# Antibody Fv mutants against a putative esterase from Gammaproteobacteria

Target, the putative esterase: MDQRLEQVIAHPLHQHLGIETIESESGKARLSIVVGDNVINPAGVFHGGVLYLLCDVCAYAGLLSQLGAHTEAVTHDIHVSVMRGARAGEVVVFESNPVRVGRRIAFIDVSARVDERLIASARVTKTLLDA

Starting Fv, numbered sequentially along each chain: VH: EVQLQQSGPELVKPGASVKMSCKASGYISDNGDMHWVKQKPGQGLEWIGYINTDNLFLKYNEKFKGKATLTSDKSSSTAYMELSSLTSEDSAVYYCARGHTMKYWGQGTLVTVSA VL: DIVMTQSPATLSVTPGDRVSLSCRASQSIRIRLHWYRQKSHESPRLLIKYTSTLLSGIPSRFSGSGSGSDFTLSINSVEPEDVGVYYCQNGLLVPYTFGSGTKLEIK

Structure prediction before any mutation:
Amino acid sequence: MDQRLEQVIAHPLHQHLGIETIESESGKARLSIVVGDNVINPAGVFHGGVLYLLCDVCAYAGLLSQLGAHTEAVTHDIHVSVMRGARAGEVVVFESNPVRVGRRIAFIDVSARVDERLIASARVTKTLLDA
Amino acid sequence: EVQLQQSGPELVKPGASVKMSCKASGYISDNGDMHWVKQKPGQGLEWIGYINTDNLFLKYNEKFKGKATLTSDKSSSTAYMELSSLTSEDSAVYYCARGHTMKYWGQGTLVTVSA
Amino acid sequence: DIVMTQSPATLSVTPGDRVSLSCRASQSIRIRLHWYRQKSHESPRLLIKYTSTLLSGIPSRFSGSGSGSDFTLSINSVEPEDVGVYYCQNGLLVPYTFGSGTKLEIK
């Protein structure tokens, strides 16, 4: 396992949000969280901001399996289309797939689902920096 | 409402290989994970691995690396598992199961390895 | 690998009995535990996902509880159609191992 991926899993914010494991391979990643009281908005549904954050985390986790050890990635932009909500107690599964990983920019698609229900779709663009 | 149809039973000799199929039909709205599970006669269930049929994300139980090879054909909605270097220990029913939580199951493919 | 230990191996009951099936994981799997039933000569069927969430079409007499490493499937009034082998499954870490099964049968 890439040490940077271990750091993503162990990061206090990600632990607080409910990340326990991240599967990462071939530019792709999968993670899931339970929608607990710590991640709902005032309306009692899965917080949109947490959803956006986890799309970014999932995209980065997948990209790590294709990055050289001395290449850093920073988010250039994130576009998220939220189609449905998720409620307390539901498990949201995030999956990232590389669209294109160039020398300086990576484009990654992320989906978020509860079972068969697609709740969000995102495009994440990462700027790649040599250290 | 996903239906999974697996290929028919196989009688094969030790040392050979066998490739079985699992075709998905009906309304497919899940994430596309296709799992494979082994069950020897009168025994429990053993998870082999999964392939995501949309993006080809792949995970194996380490015990089955080198034994099982999972592939998928997007155009036909069919997943495949090939078992190589067969021995009598490979005689079992093999199930495909679809979904992140393995909600939909095929009917199983009986593989019999006989000298 | 996470080892899933089920007990008892066989449970013989009378219709109407309340029964509980135990499943223990060798390390914490939080709530990511799934239960299946396999009837004779049939494919397994998912009954309960994420410890306590019943699948559509599963009778309400079935329930699941637990967390961490200790889990229970309960049937509050067993019916003859409930016979079969019940398996728990680790849903947290690859390999997604199954327990050895509990066979439920009618006396």

All structures and binding effects here are model predictions, and experiments might show something different.

## 1. Heavy-chain S29L, light-chain R32Y

Heavy-chain S29, in CDR-H1, grazed target R113 and E116. Light-chain R32, in CDR-L1, formed a salt bridge with target E20 and hydrogen bonds to S32, including its backbone.

The calculation disfavored the mutant relative to the starting design. L29 rested against target E116. Y32 kept a hydrogen bond to S32 and lay against V34 and V91, while light-chain R30 gained a hydrogen bond to the target G18 backbone. The added packing may not have repaid the lost salt bridge, though either mutation could have been responsible.

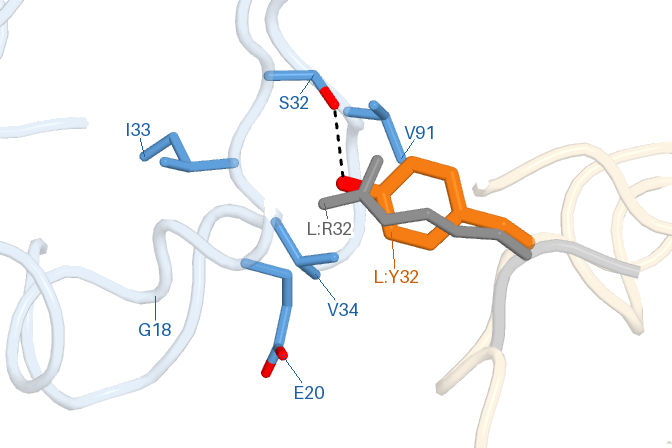
Light-chain R32Y near target E20, S32, V34 and V91, with the old side chain in gray, the new one in orange and target residues in blue. Dashes in these pictures mark polar contacts in a single prediction; the description keeps to bonds found in a majority of the models.

## 2. Heavy-chain L58I, light-chain R32Y

The same replacement of the arginine that bridged to target E20 was paired with a mutation at CDR-H2 L58, which only brushed target E25.

Predicted affinity was far lower. The complex could not be modelled reliably, leaving no contacts to explain the drop.

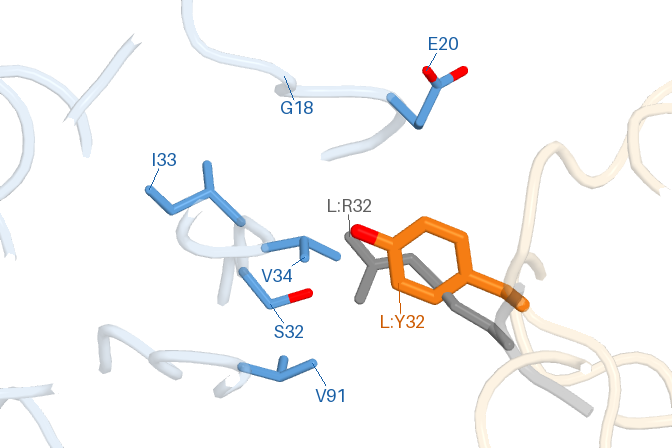
Light-chain R32Y with target E20, S32, V34 and V91.

## 3. Light-chain I31Y/L93F

I31 in CDR-L1 sat against target V34, and L93 in CDR-L3 against target T21.

This mutant was disfavored, and its binding mode was uncertain. Two larger aromatic side chains may have been hard to fit, but their effects were not separated.

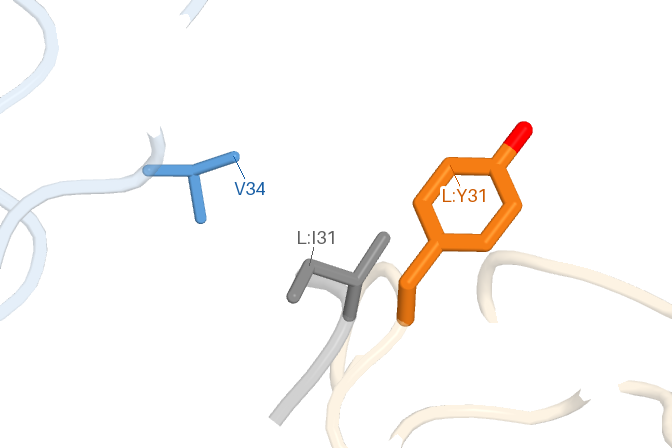
Light-chain I31Y beside target V34.

## 4. Light-chain R32Y/V94S

R32, the partner of target E20 and S32, was changed together with CDR-L3 V94, which had marginal contact with target E23.

The calculation strongly disfavored the pair and gave no dependable placement. All mutants with R32Y had so far trailed the starting design, although each had carried a second mutation.

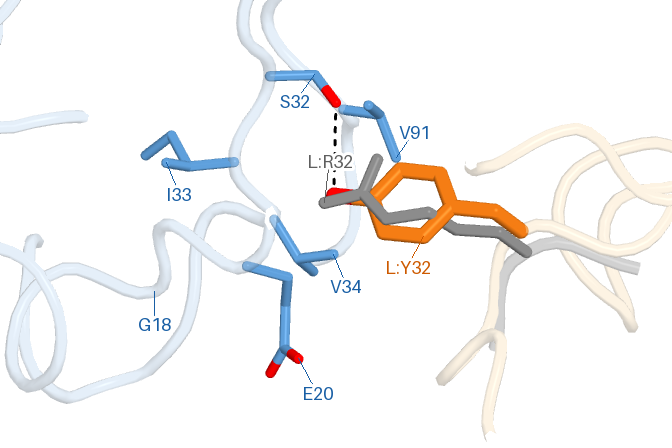
Light-chain R32Y among target E20, S32, V34 and V91.

## 5. Light-chain R30H/R32K

Both CDR-L1 arginines formed salt bridges with target E20, and R32 also hydrogen-bonded to target S32.

Predicted affinity fell, and the docking was ambiguous. Histidine is mostly neutral and lysine offers fewer hydrogen-bond donors than arginine, so this polar network may have loosened.

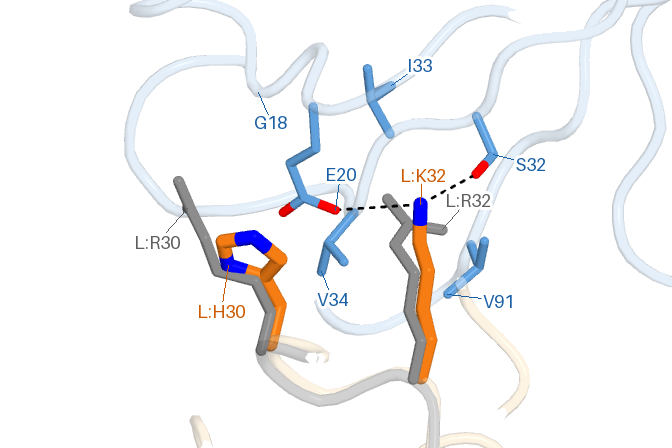
Light-chain R30H/R32K near target E20 and S32.

## 6. Heavy-chain N31Y/L56D

N31 in CDR-H1 hydrogen-bonded to target E95, while L56 in CDR-H2 lay at the edge of target K28.

Predicted affinity was essentially unchanged, and the starting design remained the running best. Y31 leaned on target E95 and R113, and D56 stayed peripheral to K28. Heavy-chain N52 gained a hydrogen bond to target E95, while heavy-chain Y104 lost one to E116. The gains and losses probably cancelled.

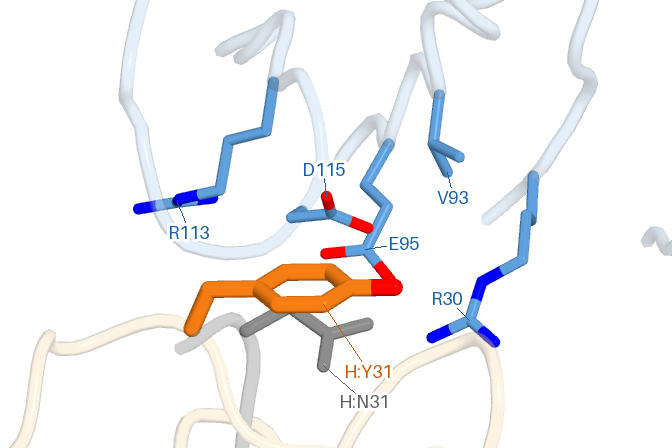
Heavy-chain N31Y near target E95 and R113.

## 7. Heavy-chain Y50P

Y50 in CDR-H2 lay against target R30 and hydrogen-bonded to both R30 and E23.

This single mutation lowered predicted affinity sharply and left no trustworthy complex. Proline has neither the aromatic face nor the hydroxyl that probably suited the target arginine, and it may also have distorted the backbone.

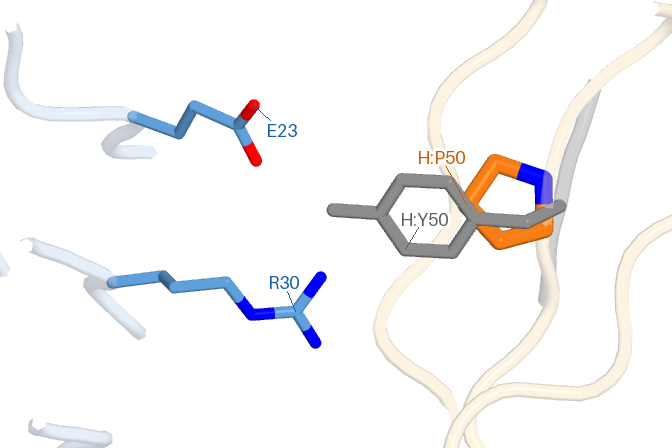
Heavy-chain Y50P with target E23 and R30.

## 8. Heavy-chain D30K/D33Y

In CDR-H1, D30 skimmed target R113 and E116. D33 formed a salt bridge with target R30, though it also sat near the like-charged E95.

The mutant was heavily disfavored, with no well-defined binding mode. Losing the salt bridge was a plausible cause, but the new lysine could have contributed.

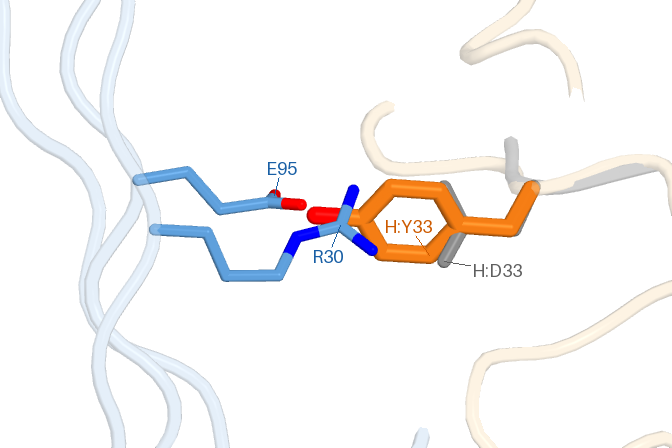
Heavy-chain D33Y near target R30 and E95, with the mutant laid onto the earlier design's pose.

## 9. Heavy-chain Y50W, light-chain R30H

Heavy-chain Y50 hydrogen-bonded to target E23 and R30, and light-chain R30 paired with target E20.

Predicted affinity dropped steeply, and the Fv could not be placed with confidence. Tryptophan is aromatic but bulkier and lacks the hydroxyl, which may have mattered at target R30. The share due to the histidine was unknown.

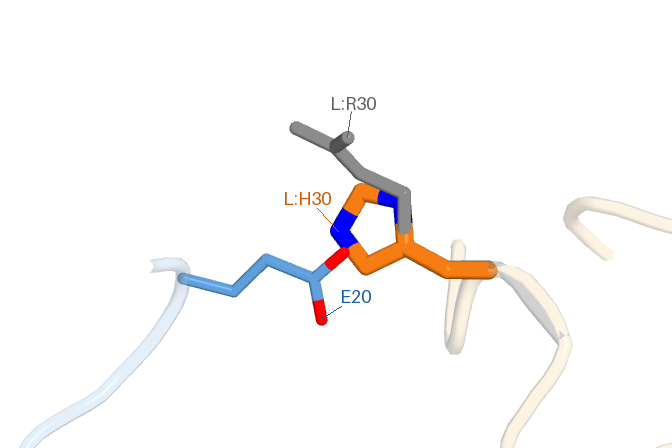
Light-chain R30H beside target E20, with the mutant laid onto the earlier design's pose.

## 10. Light-chain R30G

R30 in CDR-L1 rested against target E20 and formed a salt bridge with it.

The calculation favored this mutant, which became the running best. G30 made only glancing contact with E20, so the contacts did not explain the gain. The salt bridge was evidently dispensable, and glycine may have let the loop settle more comfortably.

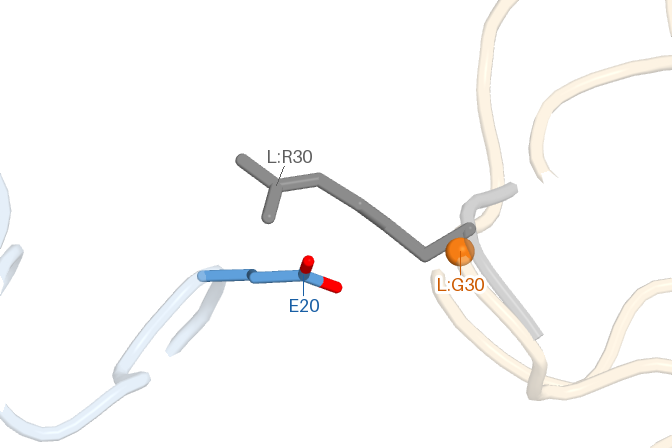
Light-chain R30G beside target E20.

## 11. Heavy-chain I28T/H100Y

I28 in CDR-H1 had no lasting contact with the target, and H100 in CDR-H3 sat against target V93.

Predicted affinity rose, and both mutations joined light-chain R30G in the running best. T28 still made no consistent contact. Y100 spread across target R30, V93, E95 and D115 and hydrogen-bonded to E95, while heavy-chain N55 lost a backbone hydrogen bond with target K28. Tyrosine can cover a valine while offering its hydroxyl to a carboxylate, which made it the likelier contributor, although it was not tested alone.

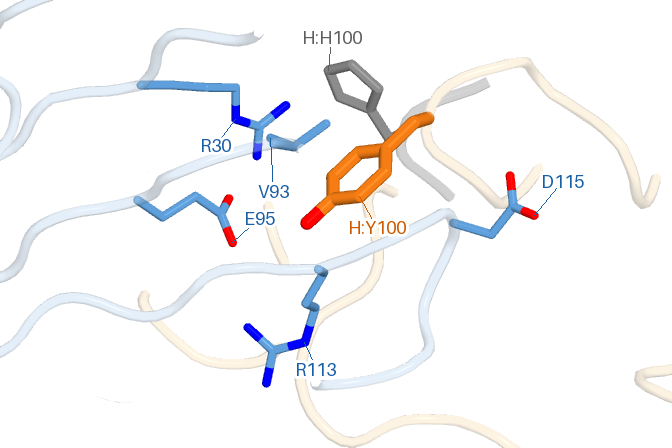
Heavy-chain H100Y with target R30, V93, E95 and D115.

## 12. Light-chain R32Y/L93F

R32 still bridged to target E20 and hydrogen-bonded to S32, and L93 still lay against target T21.

The pair was favored and was carried into the running best. Y32 hydrogen-bonded to target S32 and covered V34 and V91, while F93 kept the contact with T21.

Both mutations had appeared in disfavored mutants, and Y32 had made the same contacts in mutant 1, so those contacts alone did not explain the gain. The different partner mutations or the new background, perhaps the nearby light-chain G30, may have made the difference.

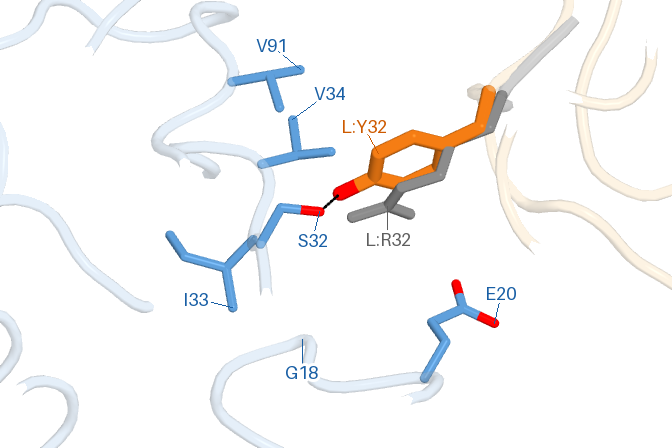
Light-chain R32Y alongside target E20, S32, V34 and V91.

## 13. Light-chain L92W

L92 in CDR-L3 nestled against target E20 and T21.

Predicted affinity was much lower than for the running best. W92 touched the same residues, but heavy-chain Y50 no longer lay against target R30. The bulky indole may have shifted the Fv enough to disturb that contact.

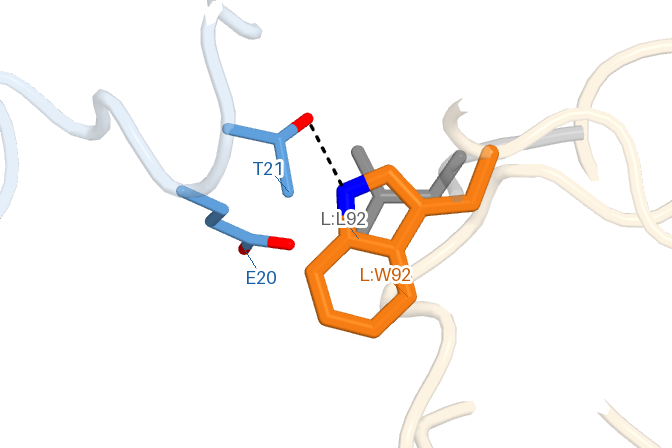
Light-chain L92W against target E20 and T21.

## 14. Heavy-chain Y50D

In the running best, Y50 lay against target R30 and hydrogen-bonded to it.

The calculation strongly disfavored aspartate and found no reliable arrangement. Although its charge complements arginine, it is short and would add negative charge near target E23. Together with the proline and tryptophan mutants, this suggested that the site needed tyrosine's shape and hydroxyl.

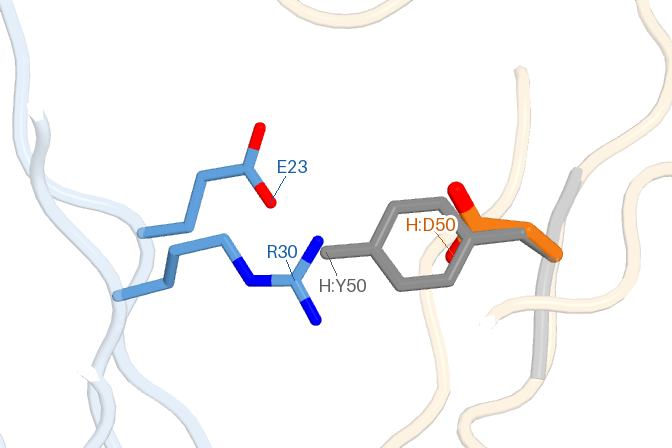
Heavy-chain Y50D near target E23 and R30, with the mutant laid onto the earlier design's pose.

## 15. Heavy-chain D33Y

D33 retained its salt bridge with target R30 and its proximity to E95.

Predicted affinity fell sharply, and the binding mode was unresolved. This time the mutation stood alone, supporting the reading of mutant 8. The salt bridge probably outweighed any repulsion from E95, though tyrosine's bulk may also have hurt.

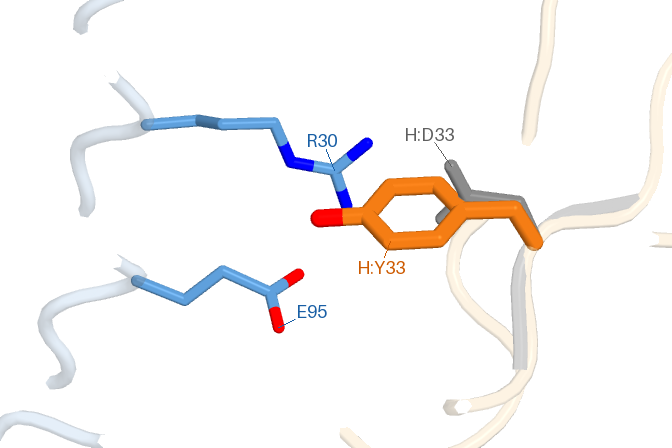
Heavy-chain D33Y near target R30 and E95, with the mutant laid onto the earlier design's pose.

## The final design

Mutant 12 was the best overall, carrying heavy-chain I28T/H100Y and light-chain R30G/R32Y/L93F. Its predicted affinity was far higher than that of the starting design, and its interface was modelled with confidence.

Final sequence: VH: EVQLQQSGPELVKPGASVKMSCKASGYTSDNGDMHWVKQKPGQGLEWIGYINTDNLFLKYNEKFKGKATLTSDKSSSTAYMELSSLTSEDSAVYYCARGYTMKYWGQGTLVTVSA VL: DIVMTQSPATLSVTPGDRVSLSCRASQSIGIYLHWYRQKSHESPRLLIKYTSTLLSGIPSRFSGSGSGSDFTLSINSVEPEDVGVYYCQNGLFVPYTFGSGTKLEIK

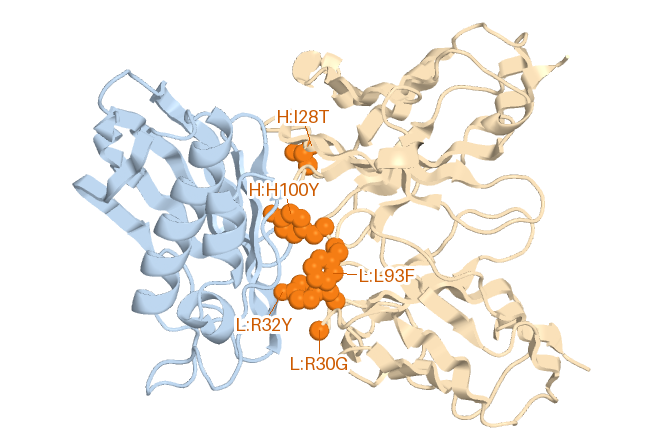
The final complex, with the target in pale blue, the Fv in pale orange and the side chains that differ from the start as orange spheres.

## What the predictions favored

The predictions favored surrounding target R30 with heavy-chain side chains: aspartate at 33 for the salt bridge, tyrosine at 50 for packing and a hydrogen bond, and probably tyrosine at 100, which also reached target V93, E95 and D115.

On the light chain, they favored glycine at 30 and leucine over tryptophan at 92. Tyrosine at 32, over target S32, V34 and V91, and phenylalanine at 93, against T21, were favored only together in the improved background. The final design did without a salt bridge to target E20.

Other supporting contacts were never mutated. Heavy-chain N55 hydrogen-bonded to target N97, and heavy-chain F57 covered target E23, E25 and K28. Heavy-chain K59 and light-chain K49 paired with target E25 and D115, respectively, and light-chain Y50 lay against target V91.

The calculations argued most clearly against replacing heavy-chain D33 or Y50, and against tryptophan's bulk at light-chain 92.